Substitutions in a nanobody against an anti-sigma factor antagonist

The target was the anti-sigma factor antagonist of a Chloroflexota bacterium: MSVRKANDAASVVDIHGEVTAAAENALMDAYTQASTAGARAIILNFGGLEYMNSSGIGLLVTLLIRVNRQKQRLLACGLSEHYRQIFELTRLNEAIGIYGTEAEALAAVG

The starting nanobody, numbered sequentially along its chain, was: QVQLVESGGGLVQVGGSLRLSCVVSGSDVRILQMGWYRQAPGKRREMVADIIADGSTDYAGSVKGRFTISRDNAKKTSYLQMNNVKPEDTGVYYCRLLGLEEYWGQGTQVTVSS

Co-folded model of the target and the binder:
Amino acid sequence: MSVRKANDAASVVDIHGEVTAAAENALMDAYTQASTAGARAIILNFGGLEYMNSSGIGLLVTLLIRVNRQKQRLLACGLSEHYRQIFELTRLNEAIGIYGTEAEALAAVG
Amino acid sequence: QVQLVESGGGLVQVGGSLRLSCVVSGSDVRILQMGWYRQAPGKRREMVADIIADGSTDYAGSVKGRFTISRDNAKKTSYLQMNNVKPEDTGVYYCRLLGLEEYWGQGTQVTVSS
């Protein structure tokens, strides 16, 4: 995972490969880096996602809890149709803003 | 207040079976994931199994094929079916609920005897 500062308000976490239980440290370190840089919005870019399982969903929920406690926003972009359906079935789409592209997610950070 | 109450722990012989239950009580809580973790003496708490609303699951490698997690949404209950138990399965088993907050049960002891 890599972290990019998109602007003063938002950082993007680029998700590559797999999001499973093994991704916990990488995901939380990326969040800490973005939060320390002053982000009020964290955008997860799933463009490089190859696989995510139920433990990976659990990590995203754990991240969401931290983001909410810090009064930040959590947004997602680049999800395949398959993972969009999983977000809907798990109701994560009600708490994580879902956008087609990074540009759309950045525009929503206003 | 949300409470998680585990039951079903106890003494079980090697090769035997045991079924753990976790009942979620309390008001209006969203359940995004339920899971089971365990902690053996001198070890860190480790994931055993988890399940999300679409029914998909994940398991620790050491329990795959022997343990099955399931959930009953109407009863707000998670189950862990433990089959063909081994001595290394001994420990305290904790239920975890992930919603808009994280909740843990108090734990139930499972002891596998020869």

All structures and effects on binding were computed, not measured.

In the first design, Gln33Tyr + Asp50Pro + Ala53Thr was expected to reduce affinity sharply. The binder's Gln33 had hydrogen-bonded to the backbone of target Ser54, and Asp50 to target Ser54 and Ser55, while Ala53 only grazed the target. No reliable complex emerged afterwards. Proline cannot reproduce aspartate's hydrogen bonds, a plausible cause, though the substitutions were not separated. The starting sequence remained the working design.

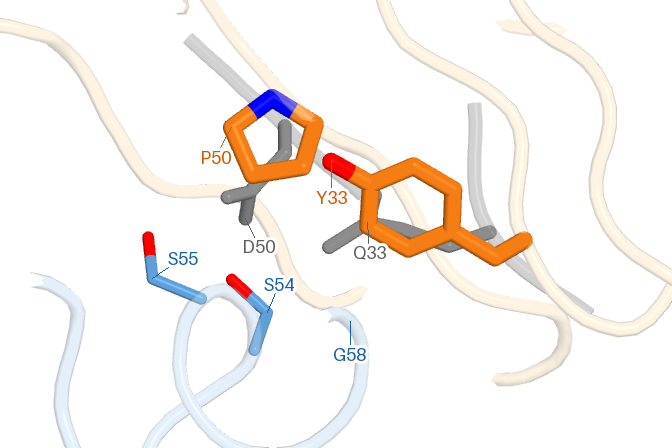
Asp50Pro and Gln33Tyr near target Ser54, Ser55 and Gly58, with old side chains in gray, new ones in orange and target residues in blue. Here and below, any dashes link polar atoms that lie close in one sampled model; a bond that most other predictions lack is treated as absent in the text.

Leu100Phe, in CDR3, was expected to leave affinity about unchanged and was not kept. Leucine had brushed target Ile65, and phenylalanine brushed Ile65 and Ala95. The ring apparently found little to grip.

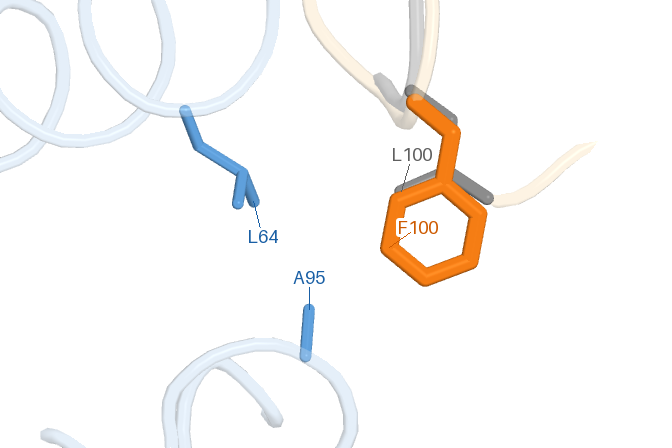
Leu100Phe beside target Leu64 and Ala95.

A large loss of affinity was expected from Leu98Ser. This CDR3 leucine had rested against Gly58 and Val61 on a target helix, and with serine the binder could not be placed reliably. Glycine leaves a helix surface open for a partner to cover, and a small polar side chain probably covered it poorly.

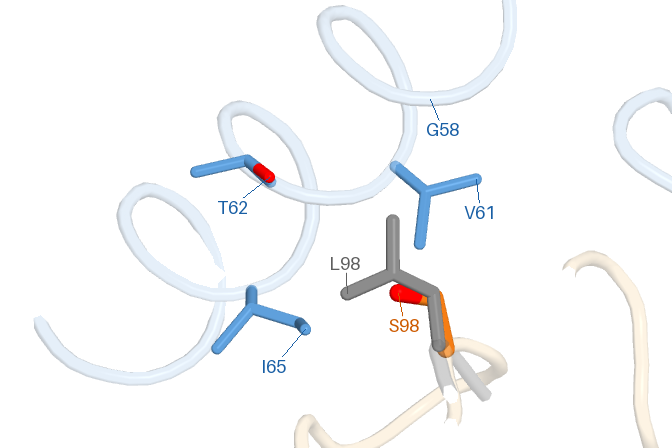
Leu98Ser with target Gly58, Val61, Thr62 and Ile65.

Ile52Tyr, in CDR2, was expected to reduce affinity greatly. Isoleucine had fitted against target Ser54, Ile57 and Thr90, whereas tyrosine gave no dependable binding arrangement. The long, rigid ring may have been too large for that space.

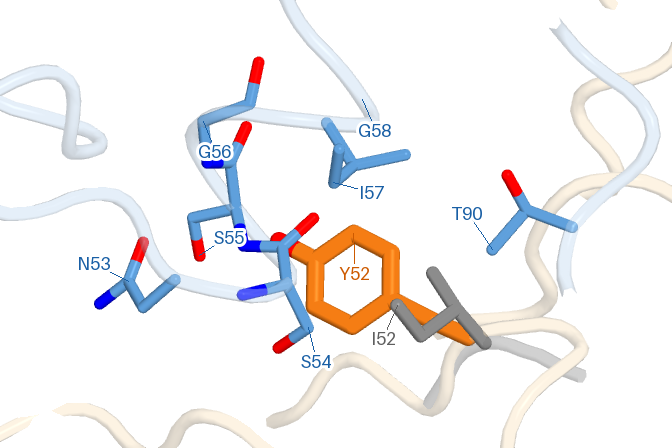
Ile52Tyr laid onto the earlier pose, near target Ser54, Ile57 and Thr90.

Asp28Gly was expected to enhance affinity and entered the working design. Neither residue at this CDR1 position made lasting contact with the target, so contacts did not explain the gain. Glycine may have let the loop adopt a more suitable shape.

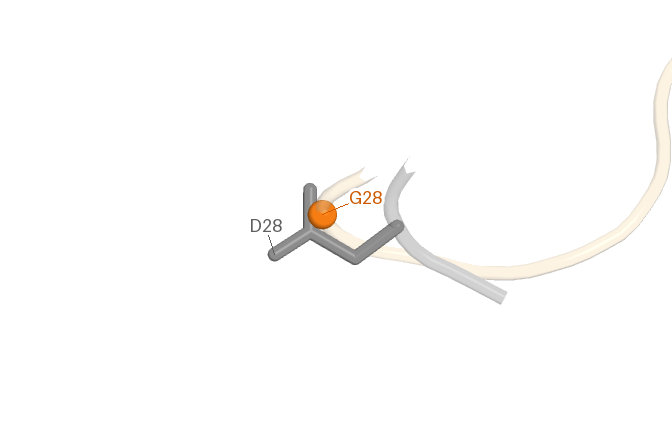
Asp28Gly, with no target residue close enough to draw.

With Leu98Trp, affinity was expected to fall steeply. Leucine's packing against target Gly58 and Val61 gave way to an uncertain complex. Since serine had also fared badly, the site seemed to need a hydrophobic side chain of moderate size.

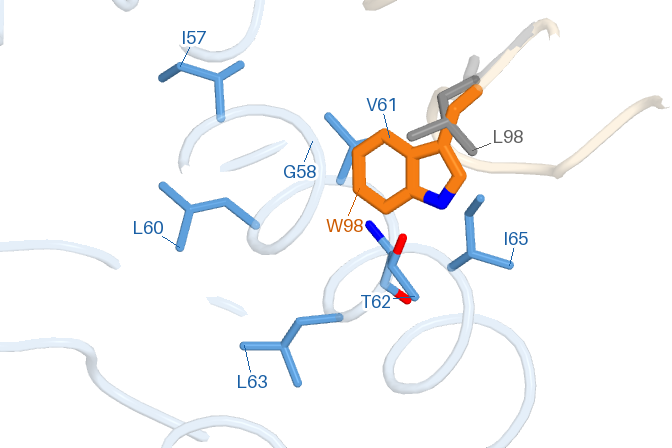
Leu98Trp laid onto the earlier pose, near target Gly58, Val61, Thr62 and Ile65.

Gly99Asp, in CDR3, was expected to reduce affinity markedly. Both residues only skimmed target Val61 and Ile65, leaving the loss unexplained by contacts. One possibility was the cost of bringing a charge near those nonpolar side chains.

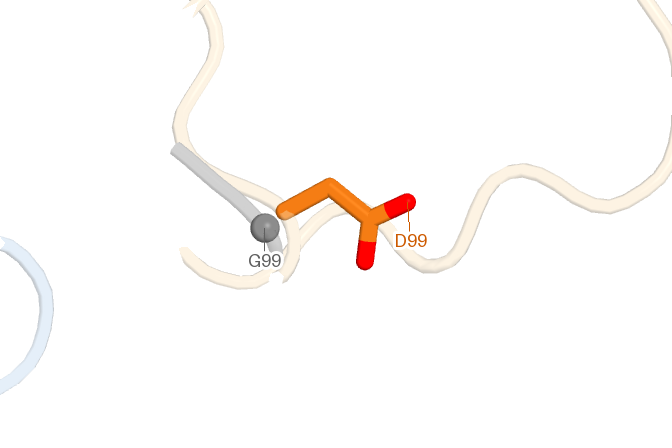
Gly99Asp, with no target residue near enough to be shown.

The combination Leu32Ile + Asp50Thr + Asp54Pro was expected to reduce affinity severely. The binder's Ile32 still lay against target Val61, and Thr50 kept the hydrogen bonds to target Ser54 and Ser55 but no longer packed against them. Pro54 gave up aspartate's contact with target Leu89. Elsewhere, the binder's Ile52 left target Thr90, and its Thr57 lost a backbone hydrogen bond to target Ser54. A new hydrogen bond from binder Arg96 to target Thr62 apparently could not offset a looser CDR2.

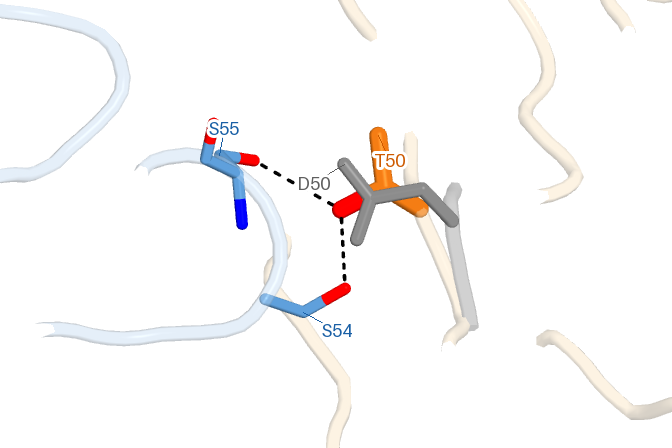
Asp50Thr beside target Ser54 and Ser55.

Leu100Lys was expected to reduce affinity. Leucine in the working design lightly touched target Ile65 and Ala95, and lysine touched only Ile65. Such faint contacts explained little, though a positive charge may have been unwelcome here.

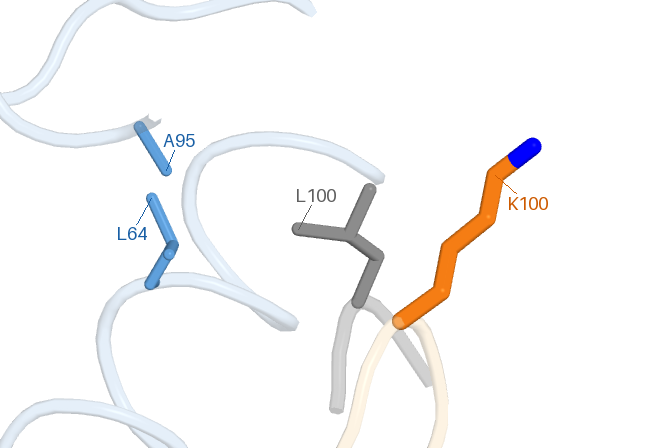
Leu100Lys near target Leu64 and Ala95.

For Arg30Asn, in CDR1, the expectation was a large drop in affinity. Arginine had formed a salt bridge with target Glu94, despite lying near the similarly charged target Arg91. Asparagine, shorter and neutral, made no persistent contact, suggesting that the bridge had outweighed any repulsion.

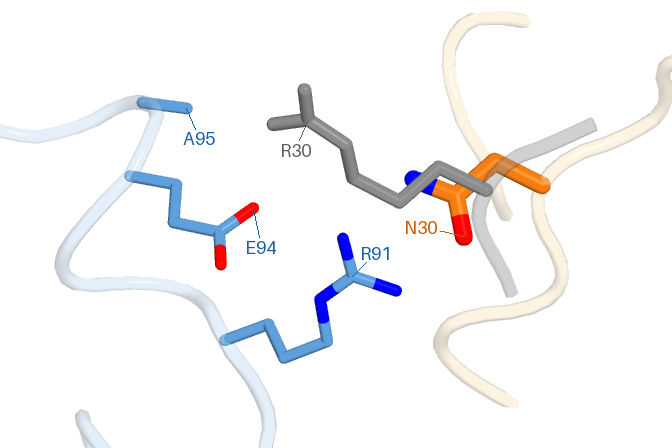
Arg30Asn with target Arg91, Glu94 and Ala95.

Asp54Leu, in CDR2, was expected to reduce affinity. Aspartate had leaned on target Leu89, and leucine reached both Leu89 and Thr90, but the binder's Ile52 lost its own contact with Thr90. The added hydrophobic contact may simply have displaced a better one.

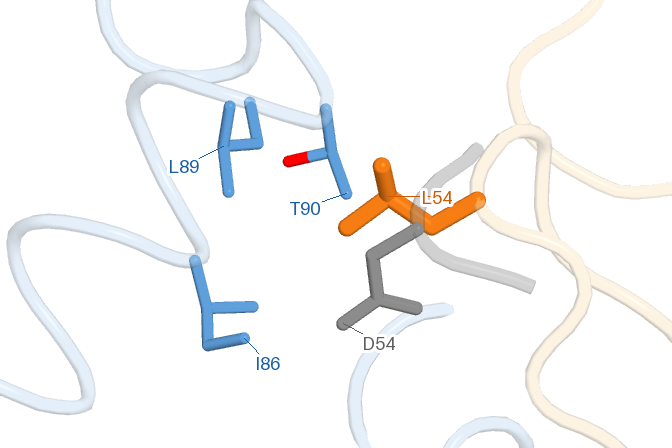
Asp54Leu facing target Ile86, Leu89 and Thr90.

Much lower affinity was expected for Leu32Met + Ser56His + Glu101Ile. Methionine extended the contact with target Val61 to Leu64 and Leu92, and binder Arg30 gained packing against target Arg91. Histidine, like serine, hardly met target Ser54. Isoleucine, however, traded the salt bridge between binder Glu101 and target Arg69 for a glancing contact with Ile65. That trade was a likely cause, although it was not tested alone.

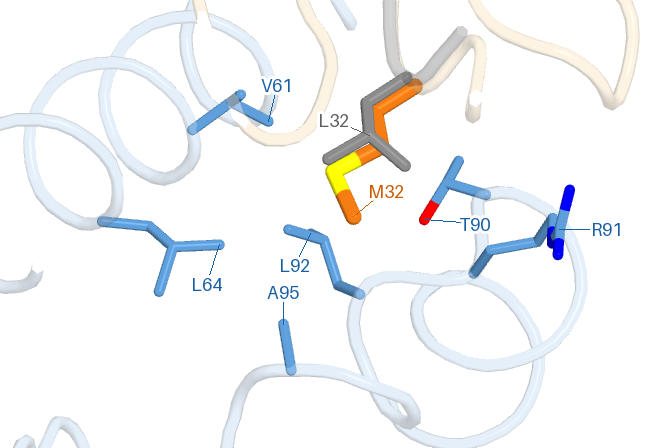
Leu32Met among target Val61, Leu64 and Leu92.

Leu32Thr + Asp58Asn + Arg96Thr was expected to reduce affinity strongly. The binder's Leu32 had covered target Val61, Asp58 had hydrogen-bonded to target Asn53 and Ser55 and, through its backbone, to Ser54, and Arg96 had just reached target Thr62. The variant yielded no trustworthy complex. Less nonpolar surface at position 32 or weaker hydrogen bonds from a neutral amide at 58 could each have contributed.

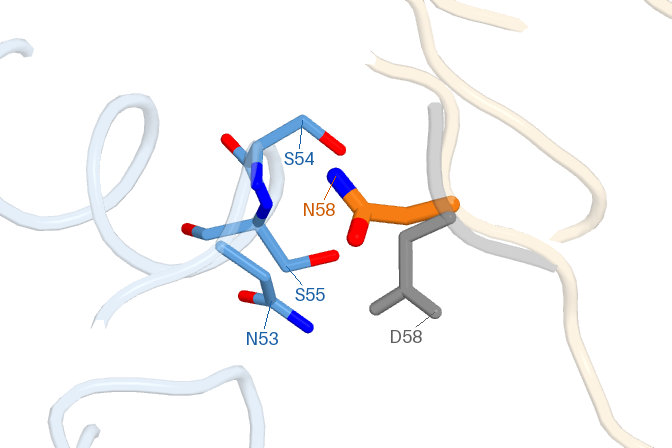
Asp58Asn laid onto the earlier pose, beside target Asn53, Ser54 and Ser55.

Thr57Ser + Gly99Ser + Leu100Asp was expected to enhance affinity, and all three substitutions joined the working design. The binder's Ser57 lacked threonine's backbone hydrogen bond to target Ser54, while Ser99 still skimmed target Val61 and Ile65, and Asp100 grazed only Ile65. Binder Arg30 gained packing against target Arg91, and binder Asp54 left target Leu89. These changes did not clearly explain the gain. A preference for negative charge at position 100 would fit the lysine result, but no substitution could be credited individually.

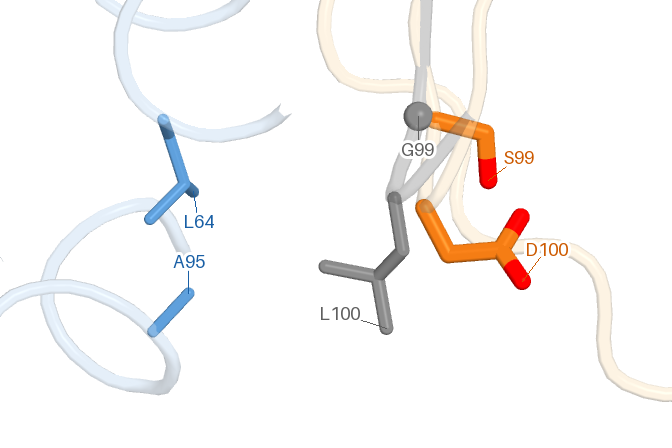
Gly99Ser and Leu100Asp, shown with target Leu64 and Ala95.

A reduction in affinity was expected from Ser56Thr, in CDR2. Both side chains made only marginal contact with target Ser54, so the cause was unclear. Threonine's branching may have suited the loop less well.

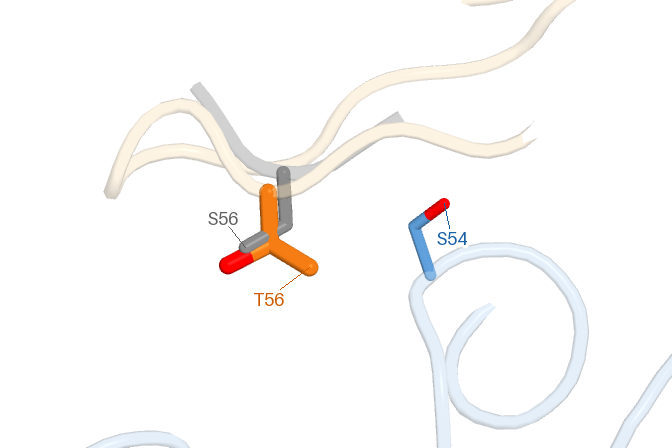
Ser56Thr next to target Ser54.

Leu32Phe, in CDR1, was expected to enhance affinity and was carried into the working design. Leucine had packed only against target Val61, whereas phenylalanine also reached Arg91 and Leu92. The broad ring probably filled this largely nonpolar site more completely. Methionine had reached further too, but its companion substitutions had obscured its effect.

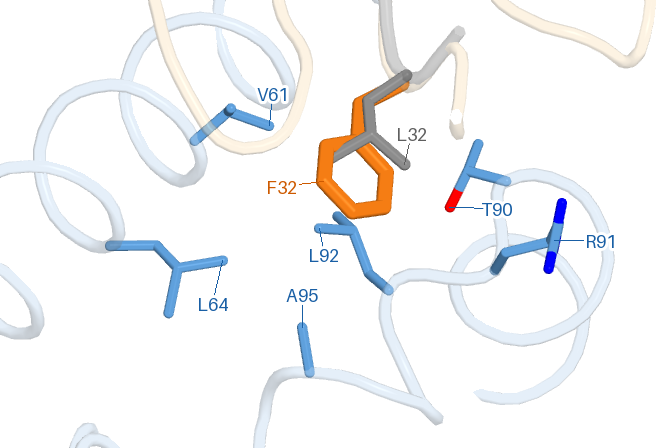
Leu32Phe among target Val61, Arg91 and Leu92.

Asp50Asn + Ile52Asn + Ser99Tyr was expected to reduce affinity drastically. The binder shifted on the target. Its Asn50 lost aspartate's hydrogen bonds to target Ser54 and Ser55, and Asn52 bonded to Ser55 but abandoned Ile57 and Thr90. Tyr99 remained peripheral. Binder Phe32 moved from target Val61 to Ile57 and Gly58, and binder Arg30 lost target Arg91 and Glu94, although binder Tyr37 gained a hydrogen bond to target Glu24. The CDR2 substitutions had probably removed contacts that set the orientation.

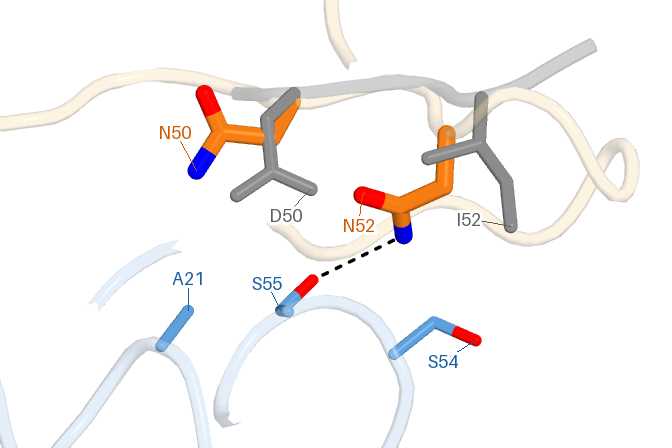
Ile52Asn and Asp50Asn near target Ala21, Ser54 and Ser55, with the old binder laid onto the new pose.

The best design overall carried Asp28Gly + Leu32Phe + Thr57Ser + Gly99Ser + Leu100Asp. It had a confidently modelled interface and was expected to bind far more strongly than the starting nanobody.

Its sequence was: QVQLVESGGGLVQVGGSLRLSCVVSGSGVRIFQMGWYRQAPGKRREMVADIIADGSSDYAGSVKGRFTISRDNAKKTSYLQMNNVKPEDTGVYYCRLLSDEEYWGQGTQVTVSS

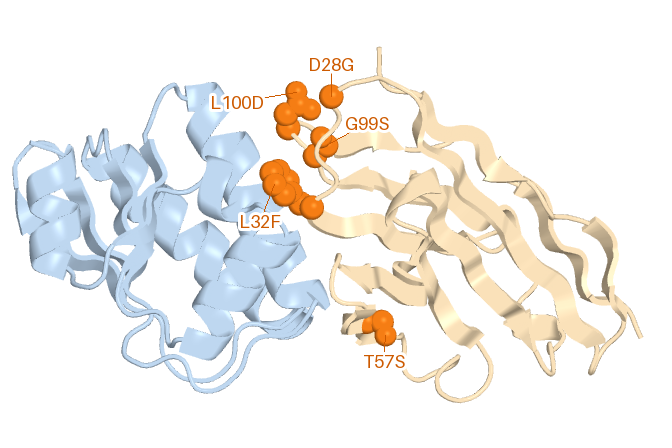
The final complex, with the target in pale blue, the binder in pale orange and side chains that differ from the start as orange spheres.

The predictions favored a binder that met target Asn53, Ser54 and Ser55 with hydrogen bonds from Gln33, Asp50 and Asp58, although those positions were changed only in combinations. They favored medium-sized aliphatic side chains at binder positions 52 and 98, covering target Ile57 and Thr90 and target Gly58 and Val61, respectively, and an aromatic ring at 32 against target Val61, Arg91 and Leu92. Complementary charges completed the interface, with binder Arg30 opposite target Glu94 and, less directly tested, binder Glu101 opposite target Arg69. Glycine was preferred at binder position 28. The changes to avoid on the binder were large rings at 52 or 98, serine at 98, loss of the salt bridges, leucine at 54, threonine at 56, aspartate at 99 and lysine at 100.